Biochemist: The target is a probable Brix domain-containing ribosomal biogenesis protein from a Candidatus Bathyarchaeota archaeon: MILLTTSRRPTRNVRTFCRDLSHVIPGTLRVNRGKLSRMGIAEKALELNAEKVAVIDRWKGGPGKIQLFRVVGGEGLKLIPPIIYLRGVTLRREIPGAIIRGRRIKSMAILESQGATSDIEKFKNACSEFFEIPIISQSEVLGGKYDAFMKIFTDKVGYLIVTFILLPEKIETGPRMKISHLIWETNHAG

The starting nanobody, numbered sequentially along its chain, is: QVKLEESGGGLVQAGGSLRLSCAASERIPDVHAMAWFRQAPGAEREFVAVIMLIDGNTYYADSVKGRFTISRDNAKVTVYLQMNNLKREDTAVYFCAVAVRGYSVSKPEQYDYWGQGTQVTVSS

Folding the sequences together gives this model.
Amino acid sequence: MILLTTSRRPTRNVRTFCRDLSHVIPGTLRVNRGKLSRMGIAEKALELNAEKVAVIDRWKGGPGKIQLFRVVGGEGLKLIPPIIYLRGVTLRREIPGAIIRGRRIKSMAILESQGATSDIEKFKNACSEFFEIPIISQSEVLGGKYDAFMKIFTDKVGYLIVTFILLPEKIETGPRMKISHLIWETNHAG
Amino acid sequence: QVKLEESGGGLVQAGGSLRLSCAASERIPDVHAMAWFRQAPGAEREFVAVIMLIDGNTYYADSVKGRFTISRDNAKVTVYLQMNNLKREDTAVYFCAVAVRGYSVSKPEQYDYWGQGTQVTVSS
């Protein structure tokens, strides 16, 4: 079980993005941040049997950063790399042709990609470990085992994109994330 | 045409300090990260430090953590590197870099704009 929440005082778009992720990624549960401290979130996660927490922080009214944590007993939250800085998101309701209603996503994988850089492969592995979802080949995607897949790729302009695709239709359901930067050196906060 | 210009390099004794500056010739839209890299003779260009514009957080290579501080001018595309307790191993050409479209802080190819570099030489 993975808990999804926001920083304090989230905007409407940050709340919606958090909800969109909770509806798409299996094994995730959204919890309102309210006034909970970082320790309060850790305690809430323990109550819900969640060993991992993702926190969505805001910037300029929208989702700006995602931090990934492991719950460490009575010690609170331990940051897991990477810190995911966002350029922006496209909410599921904003994606033309997205099928949002009437679909339950119970199984998900990450699509393996050809020619991916080592940085993208490292990110895929980190997402696979954190969200507890396998990386699969394109032939396995066609095998009908999964309800959706997470796609991690660079677009034609060179931006790193994360989105979600429904199966068997192969229709983007979102949310879509445009990555700003990935920070792997989380033990070095000055 | 945007140009980045480093300054503040020079010769310094081990244990000494230097402050590098980097200024852009004009405003760069949609900047997400500003960084310093360095390159010793015969080596690949390596990551030193980055400041994220979204939250102002800073991140450092292990070899410089605790000794170097990256900072920026909030009003301009200007980035600084304060280098303290310098060691012979810090001798290199130092480059500033700005990312608009990149996603990796440690990979030089992920930066859109580069300075020409400034030499830092640490003597015993």
């Amino acid at each position: 079980m993975i808990l999804l929440t926001t920083s304090r005082r989230p905007t409407r778009n940050v709340r919606t993005f958090c909800r969109d992720l909770s509806h798409v990624i299996p094994g995730t549960l959204r919890v309102n941040r309210g006034k909970l401290s970082r320790m309060g979130i850790a305690e809430k996660a323990l109550e819900l049997n969640a060993e991992k927490v993702a926190v969505i922080d805001r910037w300029k009214g929208g989702p700006g950063k995602i931090q990934l944590f492991r719950v460490v007993g009575g010690e609170g939250l331990k940051l897991i790399p990477p810190i995911i800085y966002l350029r922006g998101v496209t909410l599921r309701r904003e994606i033309p042709g997205a099928i949002i209603r009437g679909r339950r996503i119970k199984s998900m994988a990450i699509l393996e990609s050809q020619g991916a850089t080592s940085d993208i492969e490292k990110f895929k592995n980190a997402c696979s470990e954190f969200f507890e979802i396998p990386i699969i080949s394109q032939s396995e995607v066609l095998g009908g085992k999964y309800d959706a897949f997470m796609k991690i790729f660079t677009d034609k302009v060179g931006y790193l994109i994360v989105t979600f695709i429904l199966l068997p239709e192969k229709i983007e359901t979102g949310p879509r994330m445009k990555i700003s930067h990935l920070i792997w050196e989380t033990n070095h906060a000055g | 045409q945007v140009k980045l210009e480093e300054s503040g390099g020079g010769l310094v004794q081990a244990g000494g300090s230097l402050r590098l500056s980097c200024a852009a010739s004009e405003r760069i839209p949609d900047v997400h990260a500003m960084a310093w890299f360095r390159q010793a003779p015969g080596a690949e260009r390596e990551f030193v430090a980055v400041i994220m514009l979204i939250d102002g957080n800073t991140y450092y290579a292990d070899s410089v953590k605790g000794r170097f501080t990256i900072s920026r001018d909030n009003a301009k595309v200007t980035v600084y590197l304060q280098m303290n307790n310098l060691k012979r191993e810090d001798t290199a050409v130092y480059f500033c870099a700005v990312a608009v479209r990149g996603y990796s802080v440690s990979k030089p190819e992920q930066y859109d704009y580069w300075g020409q570099g400034t030499q830092v030489t640490v003597s015993s």

Structural biologist: Every structure and outcome here is a computed view of the interface, not a laboratory measurement.

Biochemist: The first step is G102K in the binder's CDR3, where the Gly102 backbone hydrogen-bonds to the target's Arg87 and His181. Is that predicted to be favourable for binding?

Structural biologist: It is predicted to be very unfavourable. The model cannot place the binder reliably. There may be no room for a side chain so close to the target.

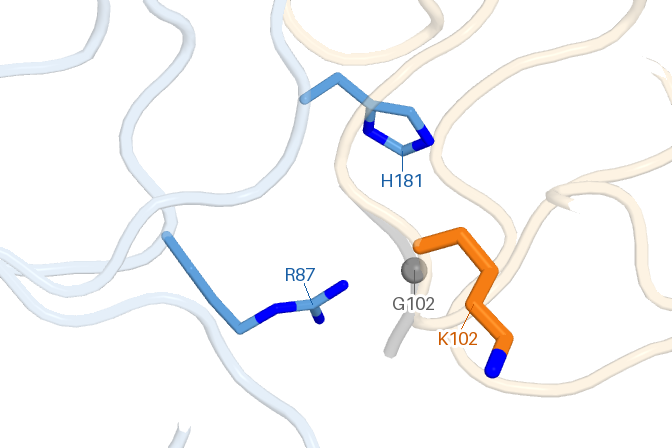
G102K beside Arg87 and His181, with the old side chain gray, the new one orange and target residues blue. Here and below, any dashes link polar atoms that lie close in one sampled model; the discussion ignores those that don't recur across predictions.

Biochemist: CDR3's Ser106 only grazes the target's Glu185. Would S106L be expected to raise or lower binding?

Structural biologist: Lower it, most likely. The predicted pose becomes uncertain, which losing so faint a contact does not explain.

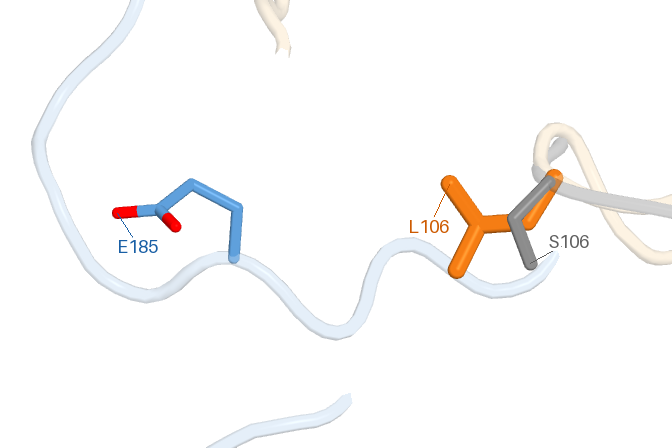
S106L near the target's Glu185.

Biochemist: Nearby, Ser104 brushes the target's Asp119 and His181. What does S104G do to modelled affinity?

Structural biologist: Predicted affinity falls sharply, and no dependable pose emerges. Glycine may make the loop too flexible.

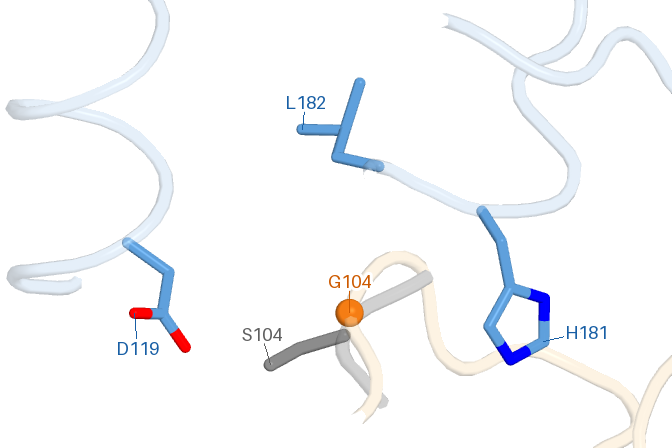
S104G with the target's Asp119, His181 and Leu182.

Biochemist: CDR3's Tyr103 rests against the target's Ile120, Thr154 and Leu160, with a backbone-to-backbone hydrogen bond to Leu182. Does Y103S make a better binder in the model?

Structural biologist: A far worse one in the prediction, with no clear placement. Serine keeps a hydroxyl but probably cannot fill the ring's largely hydrophobic site.

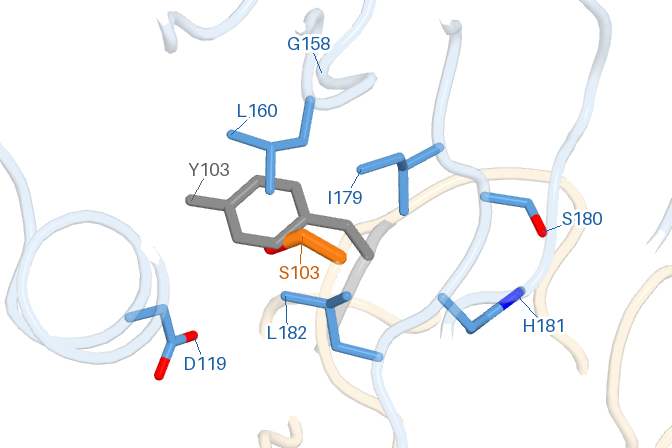
Y103S among the target's Leu160, Ile179 and Leu182.

Biochemist: In CDR2, Ile54 lies against the target's Trp59 and Tyr85 and makes a backbone hydrogen bond to Trp59. Does I54G sacrifice computed binding strength?

Structural biologist: Yes, a great deal of predicted strength. The docking becomes unreliable, plausibly because glycine offers those rings no side chain.

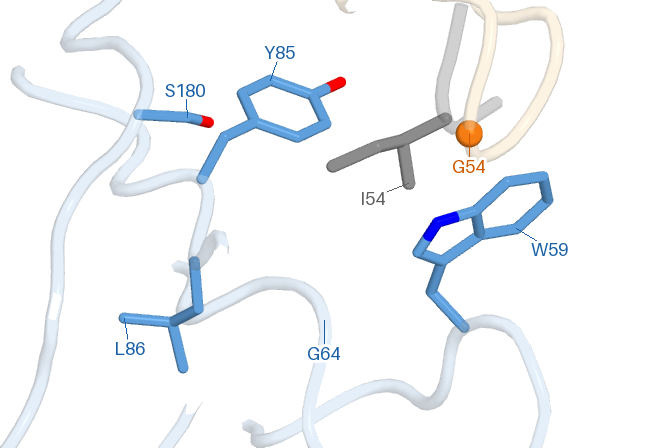
I54G beside the target's Trp59 and Tyr85.

Biochemist: CDR1's His32 contacts the target's Arg87 and Ser180, hydrogen-bonding to the latter. Is H32S favourable or unfavourable?

Structural biologist: Unfavourable, in the model. Serine only skims Arg87, Ser180 and His181. The hydrogen bond is gone, though that need not be the cause.

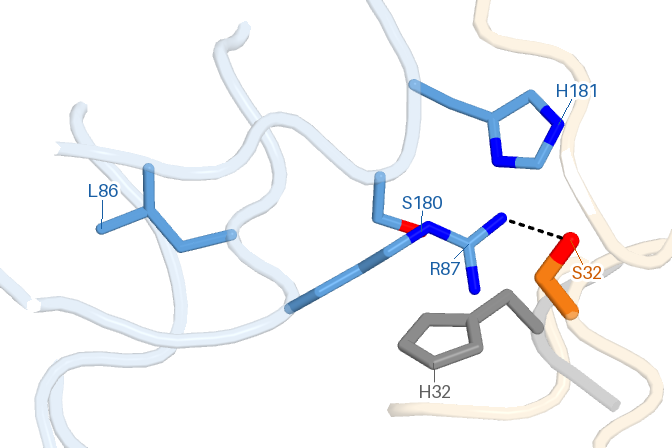
H32S with the target's Arg87, Ser180 and His181.

Biochemist: Back to the binder's Tyr103, against the target's Ile120, Thr154 and Leu160. Is Y103R predicted to raise or lower binding?

Structural biologist: It is expected to lower it greatly. No trustworthy pose appears. Arginine has size, but its charge probably suits those nonpolar neighbours poorly.

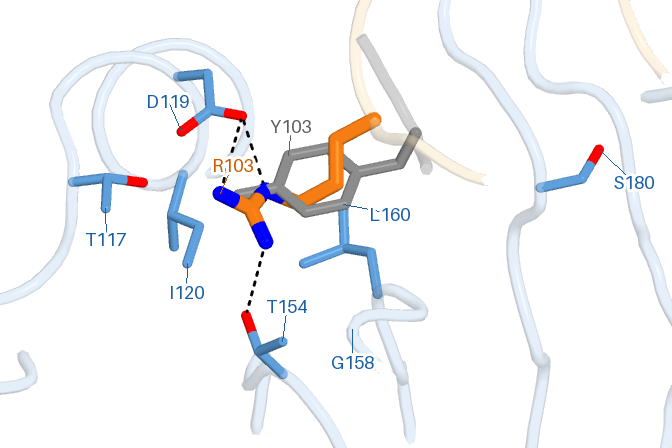
Y103R among the target's Ile120, Thr154 and Leu160.

Biochemist: CDR3's Val100 makes a backbone hydrogen bond to the target's Arg87. What does V100I do to computed affinity?

Structural biologist: Nothing meaningful; predicted affinity holds steady. That bond persists, though the binder's Ile54 loses its bond to the target's Trp59. A backbone contact presumably gains little from an extra carbon. Valine stays.

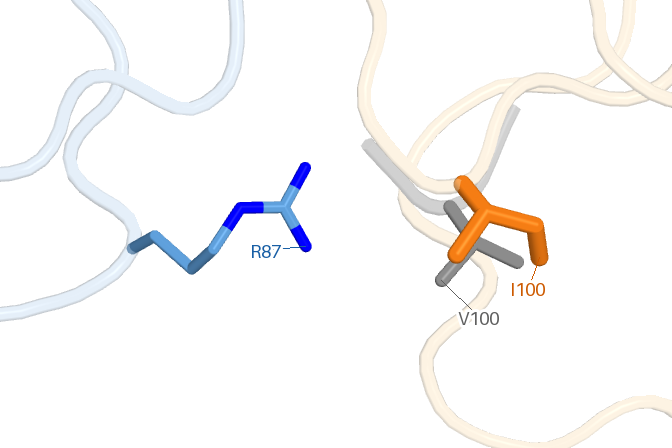
V100I next to the target's Arg87.

Biochemist: Y103H puts a different ring where tyrosine meets the target's Ile120, Thr154 and Leu160. Is the predicted binder better, worse or equivalent?

Structural biologist: Much worse, by prediction, and its position is unresolved. Histidine is smaller and more polar, so the site seems to need more than just a ring.

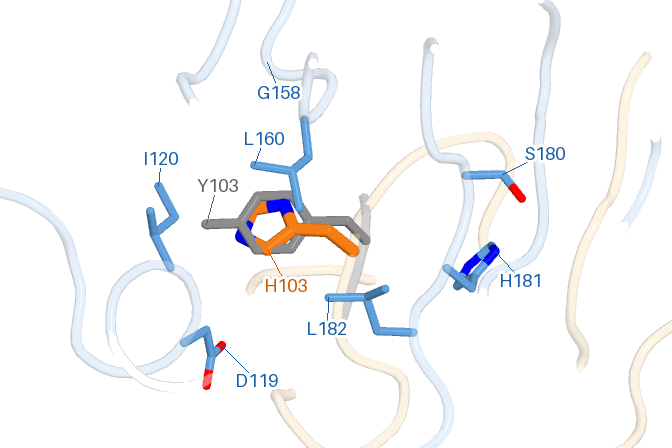
Y103H with the target's Ile120, Leu160 and Leu182.

Biochemist: The best design so far is still the original. Does H32A, replacing the histidine that touches the target's Arg87 and bonds to Ser180, sacrifice modelled strength?

Structural biologist: No, predicted strength improves, and the swap is kept. Alanine makes the same faint contacts as serine did. Elsewhere, the binder's Phe47 gains contact with the target's Glu185, while its Ala33 leaves His181. Histidine's hydrogen bond appears dispensable, but the local contacts do not explain why alanine and serine differ.

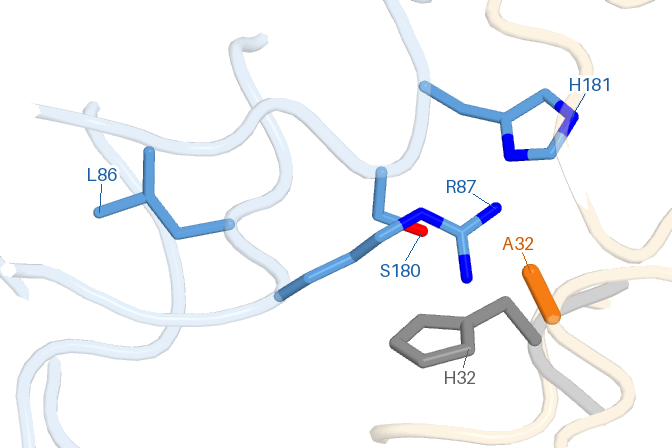
H32A with the target's Arg87, Ser180 and His181.

Biochemist: With Ala32 in place, Ile54 touches the target's Trp59, Gly64 and Tyr85, with its backbone bond to Trp59. Is I54Y favourable?

Structural biologist: It is predicted to be strongly unfavourable, with no convincing pose. A broad, rigid ring may not fit between those residues.

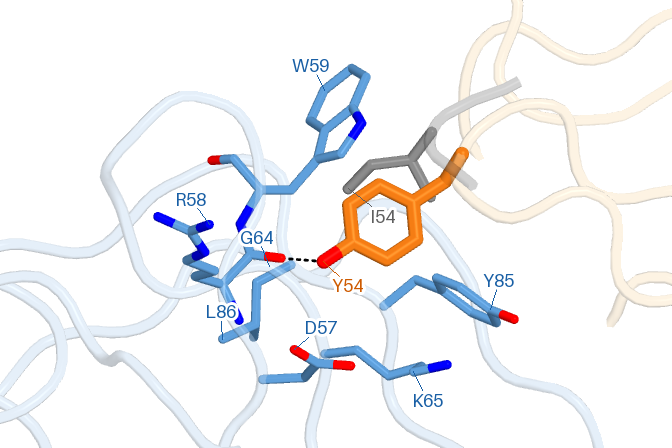
I54Y among the target's Trp59, Gly64 and Tyr85.

Biochemist: The binder's Gly102 now only grazes the target's Arg87, Ser180 and His181. Would G102H be expected to raise or lower binding?

Structural biologist: Lower it substantially, the prediction says. As with lysine, the model finds no settled arrangement, suggesting the loop needs glycine's small size or backbone freedom.

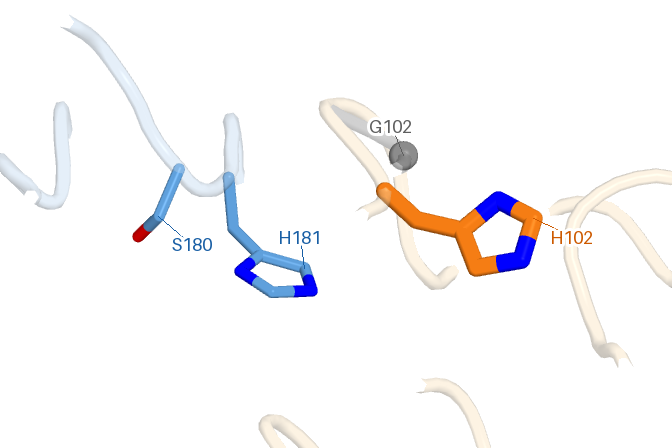
G102H beside the target's Ser180 and His181.

Biochemist: What does I54M do to modelled affinity, replacing the isoleucine against the target's Trp59, Gly64 and Tyr85?

Structural biologist: It raises predicted affinity and joins Ala32 in the best design so far. Methionine loses the backbone bond but keeps all three neighbours and reaches the target's Lys65. The binder's Tyr59 also picks up the target's Glu185. A slim, flexible hydrophobic chain probably adapts where tyrosine cannot.

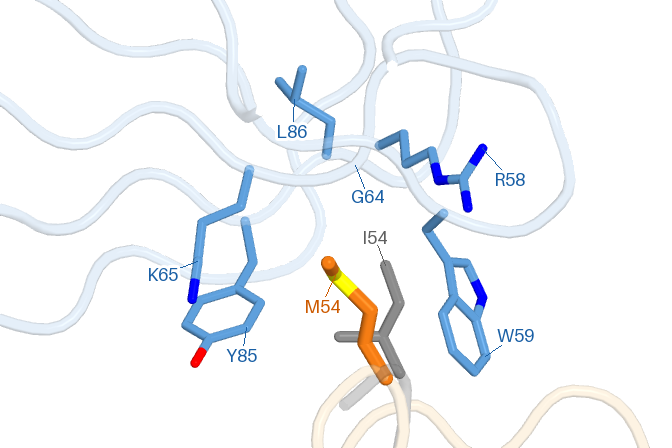
I54M with the target's Trp59, Gly64, Lys65 and Tyr85.

Biochemist: M54A shortens that methionine, which spans the target's Trp59, Gly64, Lys65 and Tyr85. Better, worse or equivalent?

Structural biologist: A worse binder, in the model. Alanine still touches Trp59 and Tyr85 and regains the backbone bond, but loses Gly64 and Lys65. Filling the space seems to matter more than that bond, so methionine stays.

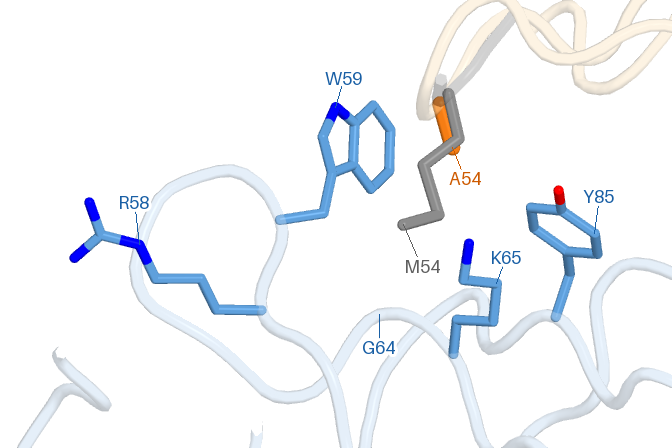
M54A with the target's Trp59, Gly64, Lys65 and Tyr85.

Biochemist: CDR1's Val31 has no consistent contact with the target. Is V31D expected to sacrifice binding strength?

Structural biologist: No, predicted strength improves, and the swap stays. Asp31 lies against the target's Trp59 and Arg87, forms a salt bridge with Arg87 and makes a backbone hydrogen bond to His181. The binder's Asp30 now touches Trp59 and pairs with the target's Lys60, while Val100 bonds to His181 through the backbone. Three binder-to-target contacts go: Phe47 to Glu185, Met54 to Lys65 and Tyr59 to Tyr85. Charge pairing probably draws CDR1 onto this basic patch.

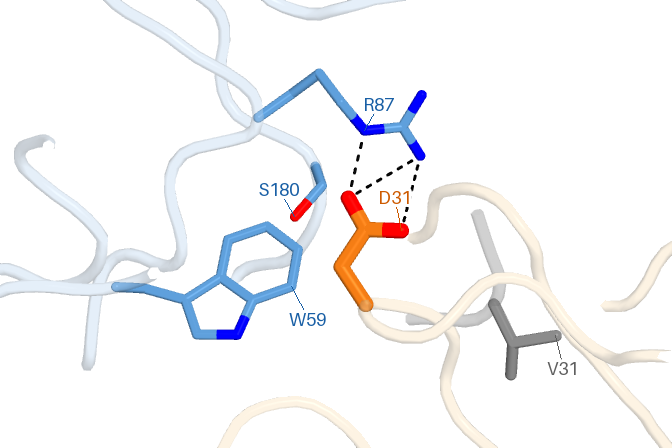
V31D near the target's Trp59, Arg87 and Ser180, with the old binder laid onto the new pose.

Biochemist: Which design is best overall?

Structural biologist: The one with V31D, H32A and I54M, predicted to bind far better than the start, with a confidently modelled interface: QVKLEESGGGLVQAGGSLRLSCAASERIPDDAAMAWFRQAPGAEREFVAVIMLMDGNTYYADSVKGRFTISRDNAKVTVYLQMNNLKREDTAVYFCAVAVRGYSVSKPEQYDYWGQGTQVTVSS

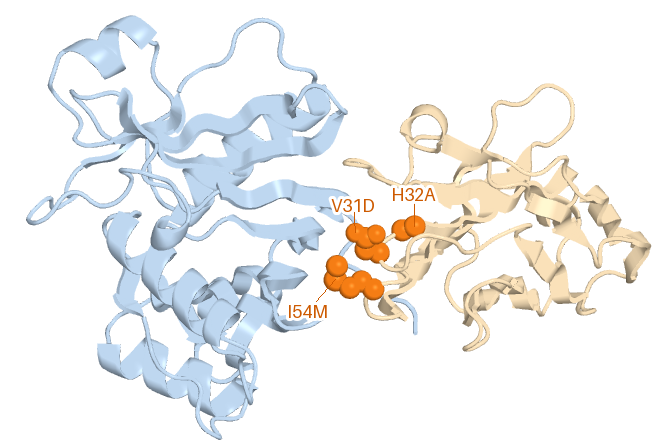
The final complex, with the target pale blue, the binder pale orange and the changed side chains as orange spheres.

Biochemist: What does this target want from a binder?

Structural biologist: The predictions favour a CDR3 lying along the target's strand from Ile179 to Ile183. There Gly102 makes backbone hydrogen bonds with Ser180, His181 and Leu182, and Tyr103 nestles among Tyr159, Leu160, Ile179 and Leu182. In CDR2 they favour flexible, hydrophobic Met54 against the target's Trp59 and Tyr85. In CDR1 they favour alanine at 32 and aspartate at 31, facing Arg87. The binder's Asp30, Asp55 and Lys107 also pair with the target's Lys60, Lys65 and Asp119 respectively, though no swap tests them.

The predictions argue against bulk at binder position 102, small or more polar replacements for Tyr103, and tiny residues or tyrosine at 54. They also disfavour serine at 32, glycine at 104 and leucine at 106, even though the last two positions start with little target contact.